# Reading a minibinder interface on an LEA-2 domain protein

The surface in question is one face of a helix, with a neighbouring strand and loop, on a late embryogenesis abundant protein containing an LEA-2 subgroup domain. A 65-residue, two-helix minibinder covers it.

Target sequence: MKPWKLLTILLATCVVAACATSPRRVSEPAASIQQLSVAADGGWSVDVRVQNYSSVPMRFETITLELAVGGDAAGTLVSSTPITIGPESADVLTLTLAPSAQARLQVADALAAGRVLPYRIDGTLRAAPEDRGAARDYSVRRDSALSPVPGLPGVLR

Starting binder: MSISEMIEILKELRSRVRRAIRIVQRILHSSEELDDKLVSLLTELVMIRQIIETIIDKLEEEQNQ

Predicted starting complex, target first:
Amino acid sequence: MKPWKLLTILLATCVVAACATSPRRVSEPAASIQQLSVAADGGWSVDVRVQNYSSVPMRFETITLELAVGGDAAGTLVSSTPITIGPESADVLTLTLAPSAQARLQVADALAAGRVLPYRIDGTLRAAPEDRGAARDYSVRRDSALSPVPGLPGVLR
Amino acid sequence: MSISEMIEILKELRSRVRRAIRIVQRILHSSEELDDKLVSLLTELVMIRQIIETIIDKLEEEQNQ
């Protein structure tokens, strides 16, 4: 085999290998509310969507999020059950909350009017890369809104 | 009872529930302190109204088939 053909094969192999691997990157995660449901006991069931923007799987160990709706503090969403989210992926956790009276009124008024309800979450996700590295606290903040869902009593998305 | 008669009864019920919602809202929004039991009552009334609306919508869909 001629020497330049071997070099060509070696270079092509390196290019293919480089294209098949992504650089390792750990990035700030994000959180948002996918859905809020009023439960029969008056508490809230909150579907929290957690986005892993890292190039590696991330193990989320704890979630602590202060929730406000319509400008009124509702309480703190907490999870201590670890969940692993794959690279560049999101997952949804269902958390419960015993909301403040002010927040309950905000939700009830929004449902009554069919009105968009603004929300804010502010808090911390504690996570570690699944492969290697210590757990770190990541600050997250999100301002968005939920709308009553026609045909689903007590549900906002 | 016909589907049309059921829809009319449900619309009357919805109207009465809507009035109850407005009364409770006025009490809550005029008060300096939120009565937790009244907030719970408002929540239940809104849920009831949404259920009634869902039933009306389903019955009206059946009439259009």

The target helix presents Ala101, Gln102, Arg104, Leu105, Ala108, Asp109, Leu111 and Ala112. The strand supplies Val38, and the loop runs from Gly151 to Gly154. Every structure and binding outcome here is predicted from a modelled interface, and none is measured. Each trial makes replacements in the binder and is compared with the incumbent, the best design so far.

## Trial 1

How does changing Leu34 to Met affect recognition of the target? Predicted recognition suffers. From the loop between the binder's helices, either side chain rests against target Ala101, Gln102 and Leu105. The contacts therefore do not explain the loss, though flexible methionine may fit less snugly than branched leucine.

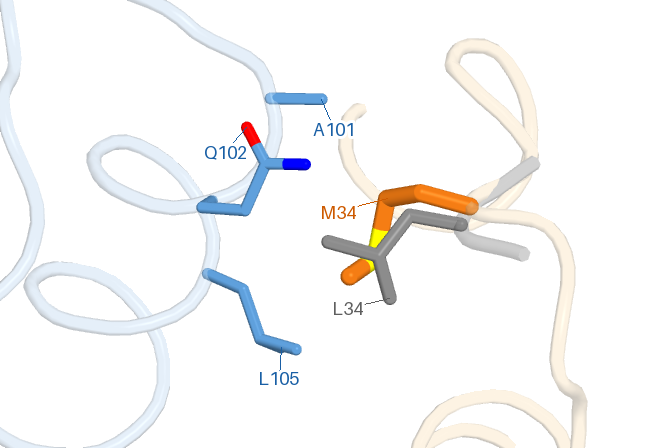
Leu34 to Met beside target Ala101, Gln102 and Leu105, with the old side chain gray, the new one orange and target residues blue. The close-ups each come from a single predicted structure, whose polar contacts are dashed; the description keeps to bonds found in a majority of the models.

## Trial 2

Is Arg49 to Met an improvement over the incumbent? Yes, a predicted improvement, and it is carried forward. On the binder's second helix, arginine hydrogen-bonds to the backbone of target Leu111 and Ala112. Methionine gives up those bonds but stays against Ala112, while binder Gln50 gains contact with Leu111. This nonpolar patch seems to suit an uncharged, flexible neighbour.

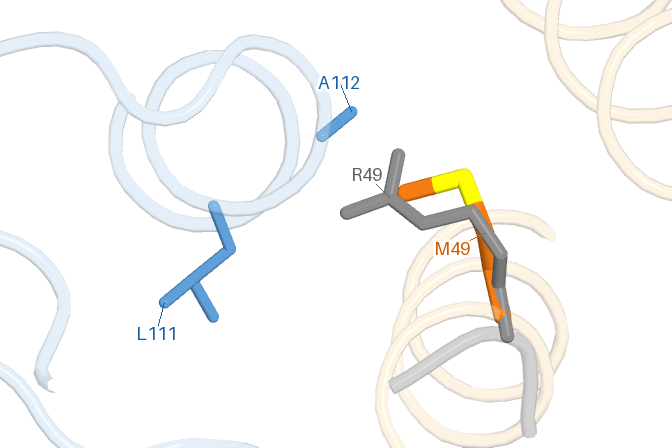
Arg49 to Met beside target Leu111 and Ala112.

## Trial 3

Do Leu28 to Met, Asp36 to Tyr, Leu42 to Tyr and Thr54 to Asp together favour binding? They strongly disfavour it in the model. Tyr42 reaches target Leu105 and hydrogen-bonds to Asp109, but binder Gln25 and His29, on the first helix, lose their bonds to that aspartate. His29 and Met28 also draw away from Leu105, and Tyr36 trades a salt bridge with target Arg104 for a hydrogen bond and packing. A loosened first helix may be the cost, though no one replacement can be blamed.

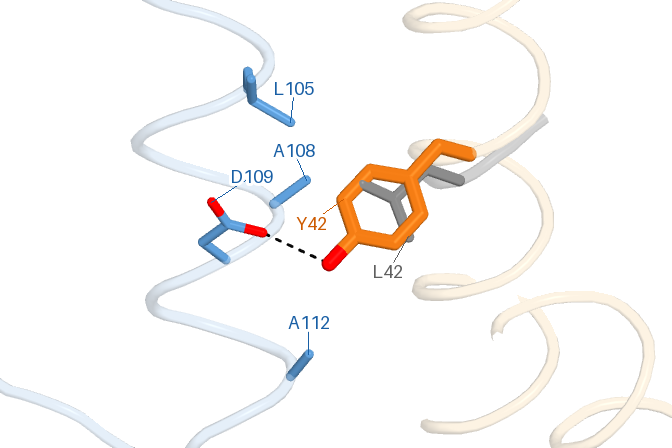
Leu42 to Tyr beside target Leu105, Ala108, Asp109 and Ala112.

## Trial 4

What happens to recognition with Ile21 to Gly, Ser40 to Tyr, Leu42 to Ile and Ile51 to Tyr? It is predicted to suffer badly. Tyr40 lacks serine's hydrogen bond to target Arg104, and Ile42 lacks leucine's contact with target Ala108. Binder Gln25 and His29 again release Asp109, and glycine may weaken their helix. A few new contacts along the second helix apparently cannot compensate.

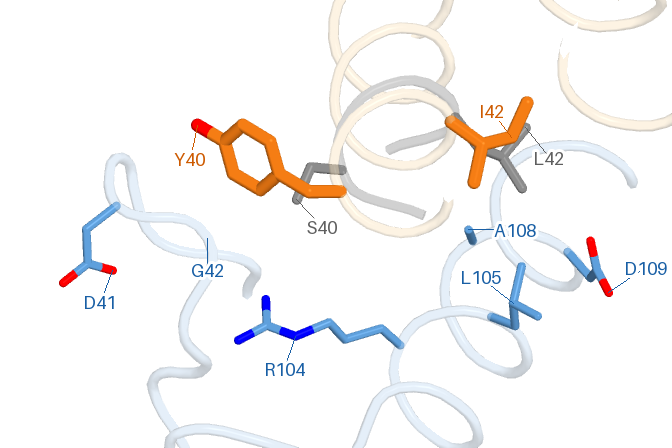
Leu42 to Ile and Ser40 to Tyr, with target Asp41, Gly42, Arg104, Leu105, Ala108 and Asp109.

## Trial 5

Does a variant with Leu34 to Asp, Glu44 to Ala, Met49 to Phe and Thr54 to Lys beat the incumbent? No, it is a large predicted step backward. Asp34 hydrogen-bonds to target Gln102 but abandons Leu105, and Phe49 has no lasting hold on Ala112. Lys54 adds a bond to the backbone of target Gly151. The new polar bonds probably fail to repay the lost nonpolar packing.

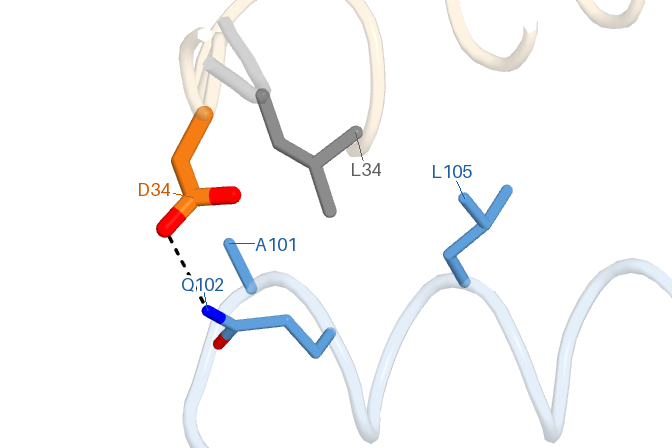
Leu34 to Asp beside target Ala101, Gln102 and Leu105.

## Trial 6

Is binding favoured by Ala20 to Lys, Ile23 to Glu, Ser31 to Gly and Ile51 to Thr? Predicted binding is favoured, and all four replacements enter the incumbent. Positions 20, 23 and 31 make no stable target contact before or after. Thr51 only grazes target Pro153, where isoleucine sat firmly, while binder Thr54 settles against Gly151. These contacts hardly explain the gain, which might come from a more polar exterior or a more accommodating binder loop.

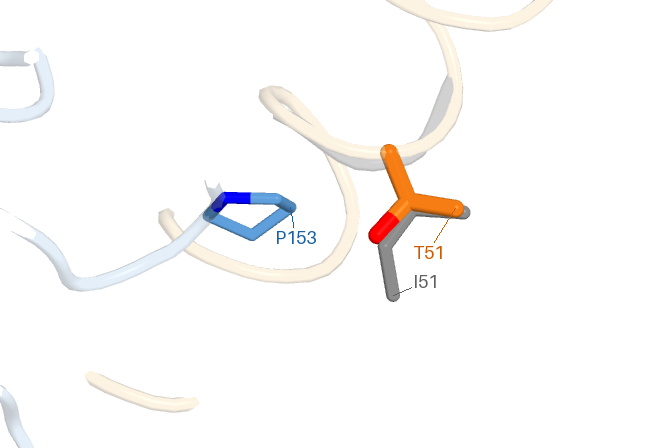
Ile51 to Thr beside target Pro153.

## Trial 7

How does recognition respond to Ile21 to Trp, Val39 to Leu, Thr43 to Leu and Met49 to Phe? Predicted recognition suffers greatly, and the binder can no longer be placed with confidence. In the incumbent, Val39 lies against target Arg104, Met49 meets Ala112, and Ile21 and Thr43 skim the target helix. Every replacement adds bulk, so crowding is plausible, but there are no reliable new contacts to check.

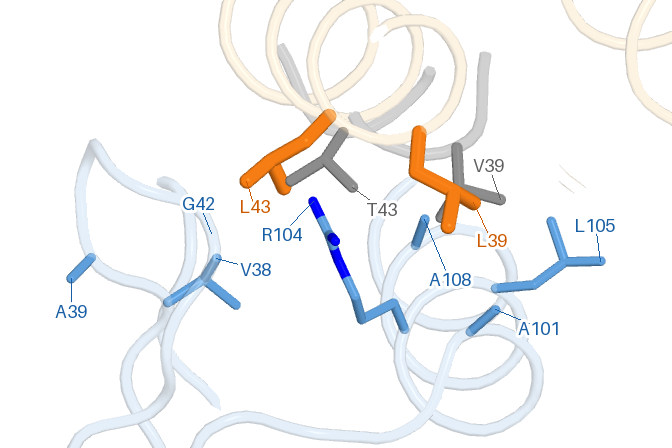
Val39 to Leu and Thr43 to Leu, with target residues including Val38, Arg104, Leu105 and Ala108.

## Trial 8

Does Asp36 to Thr improve on the incumbent? No, it is predicted to be on par, so aspartate stays. Threonine gives up the salt bridge to target Arg104 and only brushes it and Ala101. The bridge seems dispensable, perhaps because water competes for both charges.

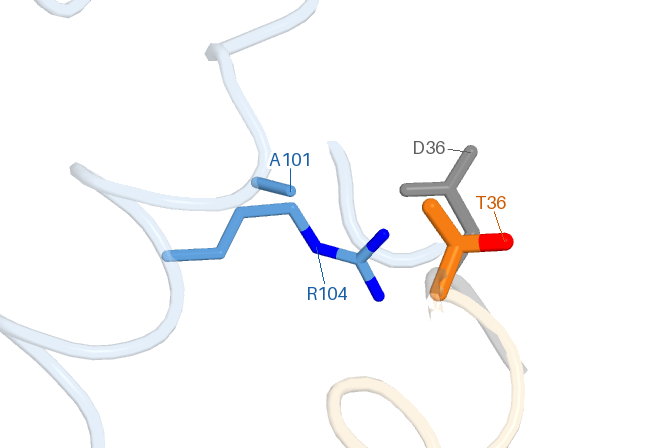
Asp36 to Thr beside target Ala101 and Arg104.

## Trial 9

Do Met6 to Glu, Glu23 to Ile, Asp36 to Glu and Thr51 to Val favour or disfavour binding? In the model they do neither. Val51 restores packing with target Pro153, Glu36 forms no salt bridge with Arg104, and positions 6 and 23 stay clear of the target. The effects may be small, or they may cancel.

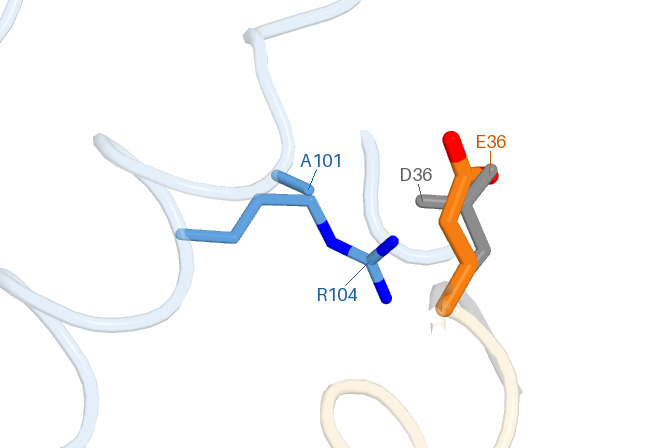
Asp36 to Glu beside target Ala101 and Arg104.

## Trial 10

What does Thr43 to Glu do for recognition? Predicted recognition looks essentially the same. Threonine lightly touches target Val38, Arg104 and Ala108, whereas glutamate lies along Arg104 and forms a salt bridge with it. Binder Asp36 loses its own bridge, and Met47 leaves Val38. The arginine appears simply to change partners.

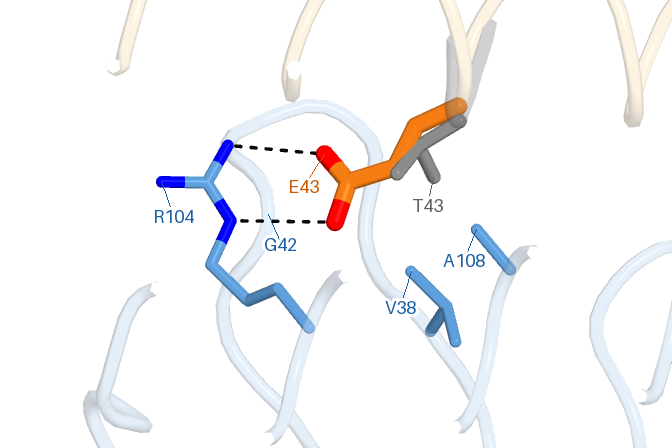
Thr43 to Glu beside target Val38, Gly42, Arg104 and Ala108.

## Trial 11

Is Leu34 to Ile better than the incumbent? No, the prediction puts it level. Isoleucine keeps leucine's contacts with target Ala101, Gln102 and Leu105. Since methionine fared worse, this site seems to prefer a branched hydrophobic side chain, with some freedom in where it branches.

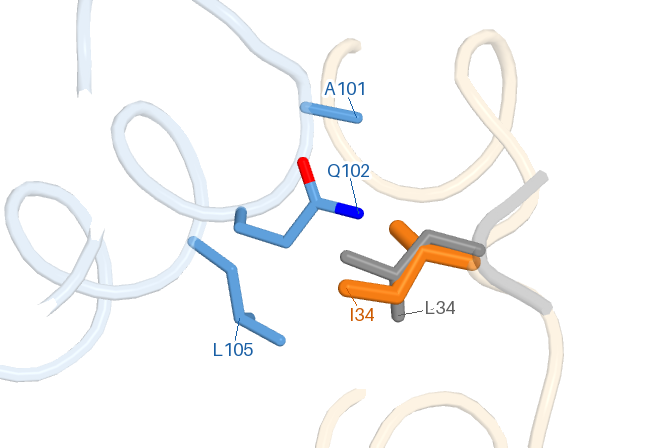
Leu34 to Ile beside target Ala101, Gln102 and Leu105.

## Trial 12

Does Asp36 to Glu, on its own, favour binding? It is expected neither to help nor to hurt. Here the longer acid keeps the salt bridge to target Arg104 and adds contact with Ala101. Like threonine, it suggests that position 36 is tolerant.

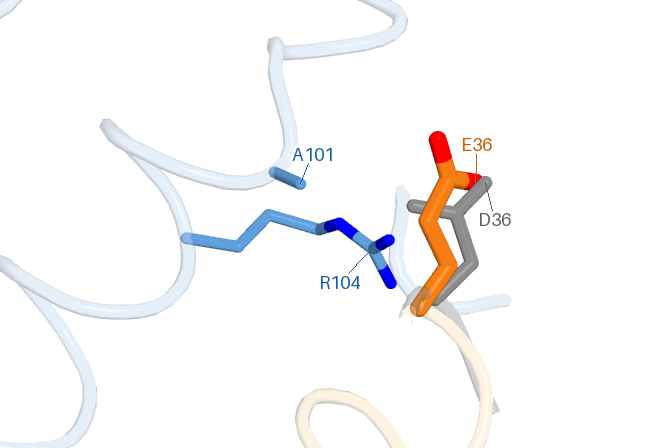
The lone Asp36 to Glu replacement beside target Ala101 and Arg104.

## Trial 13

How is recognition affected by Leu28 to Met, Asp36 to Tyr, Ser40 to Asp and Met47 to Lys? It suffers in the model. Met28 retains target Leu105, Tyr36 spreads over Ser100, Ala101 and Arg104, and Asp40 turns serine's hydrogen bond with Arg104 into a salt bridge. Lys47 bonds to the backbone of target Val38 and adds contact with Pro153. These richer contacts do not explain the decline, although placing lysine's charge among nonpolar residues could be costly.

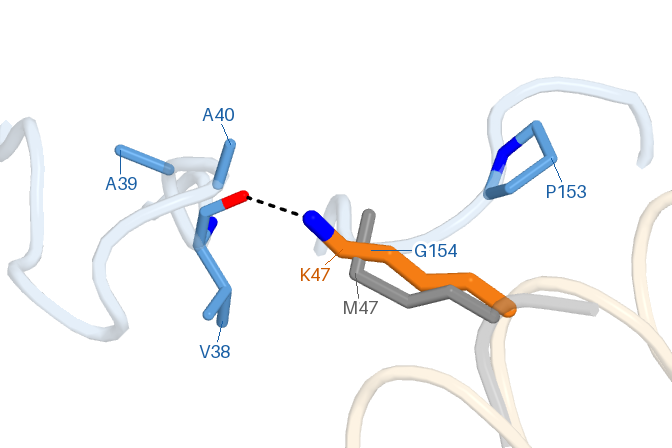
Met47 to Lys beside target Val38, Ala39, Ala40, Pro153 and Gly154.

## Trial 14

Is Met47 to Leu an advance on the incumbent? No, the two are predicted to be about equal. Methionine spans target Val38 and Gly154, while the shorter leucine only skims these and Pro153. Close packing here seems to be optional.

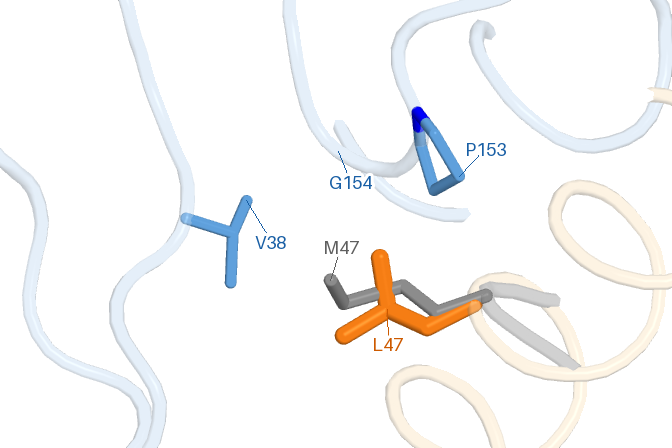
Met47 to Leu beside target Val38, Pro153 and Gly154.

## Trial 15

Does Gln50 to Asp favour or disfavour binding? It disfavours predicted binding. Glutamine lies against target Leu111 and Pro153 and hydrogen-bonds to the backbone of Gly154. Aspartate keeps only Pro153, and binder Met47 slips from Val38. The acid is probably too short to link the target's helix and loop, and it lacks glutamine's hydrogen-bond donor.

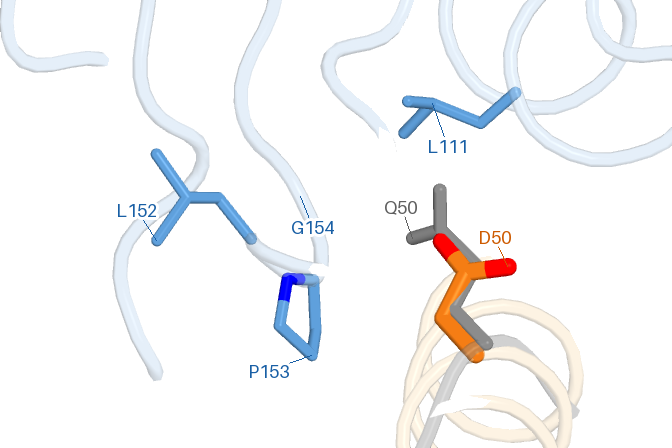
Gln50 to Asp beside target Leu111, Leu152, Pro153 and Gly154.

## Trial 16

What does Leu42 to Tyr alone do to recognition? Computed recognition is essentially unchanged. Tyrosine keeps leucine's contact with target Ala108, adds Leu105 and hydrogen-bonds to Asp109, while binder Gln25 loses its bond there. This looks like an even exchange, and it suggests that Tyr42 by itself does not account for trial 3.

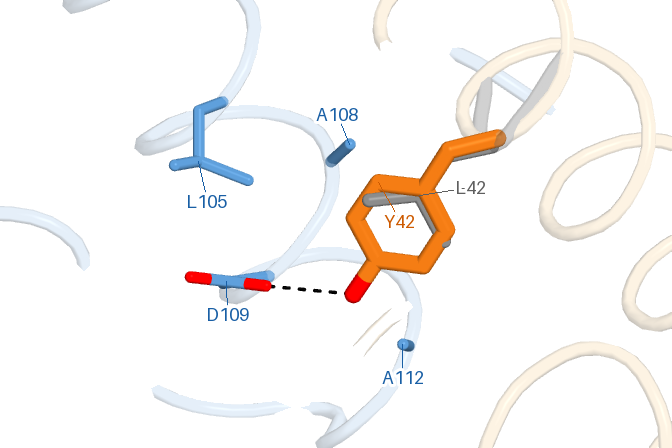
The lone Leu42 to Tyr replacement beside target Leu105, Ala108, Asp109 and Ala112.

## Trial 17

Is Val46 to Leu an improvement over the incumbent? No, it is a large step backward in predicted binding. Leucine keeps valine's contacts with target Leu111 and Ala112 and adds Ala108. However, binder Met47 loses target Val38, Met49 loses Ala112, and Gln50 loses Leu111. One extra carbon seems to prop the second helix away from the target.

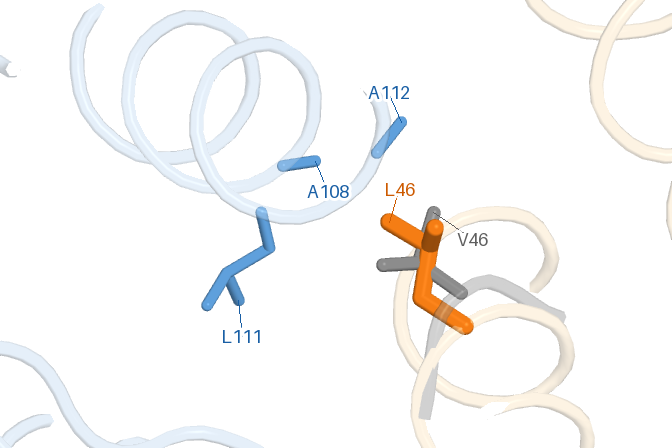
Val46 to Leu beside target Ala108, Leu111 and Ala112.

## What this target wants

The best design is the incumbent from trial 6, carrying Ala20 to Lys, Ile23 to Glu, Ser31 to Gly, Arg49 to Met and Ile51 to Thr. Its modelled interface is confident, and its predicted binding is far better than the starting binder's.

Final binder: MSISEMIEILKELRSRVRRKIREVQRILHSGEELDDKLVSLLTELVMIMQTIETIIDKLEEEQNQ

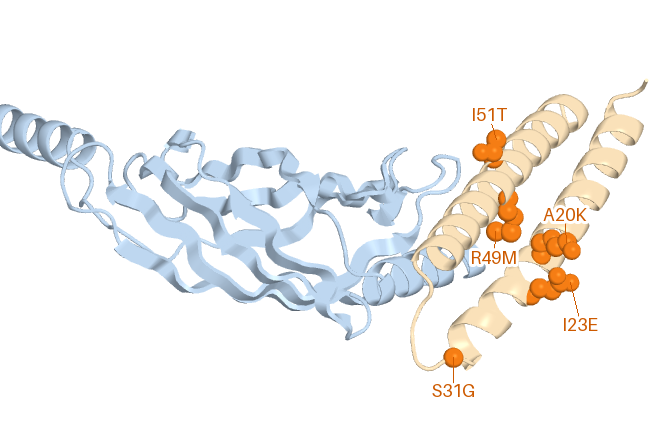
The final complex, with the target pale blue, the binder pale orange and side chains that differ from the start as orange spheres.

The predictions favour a close, mostly nonpolar fit along the target helix. Near target Leu111 and Ala112, they favour compact valine at binder position 46, methionine over arginine at 49, and glutamine at 50 to reach the backbone of Gly154. Binder position 34 is best served by leucine or isoleucine against target Ala101, Gln102 and Leu105.

On the binder's first helix, Leu28 and His29 cover target Leu105, while Gln25 and His29 hydrogen-bond to Asp109. Both variants that lose these bonds altogether fare far worse, although each carries several replacements. Binder positions 36, 42, 43 and 47 tolerate the single replacements tried, and rearranging salt bridges to target Arg104 brings no predicted gain.

The predictions argue against leucine at binder position 46, aspartate at 50, methionine at 34 and enlarging several interface side chains at once. An added contact is worth little here if it costs the neighbouring residues theirs.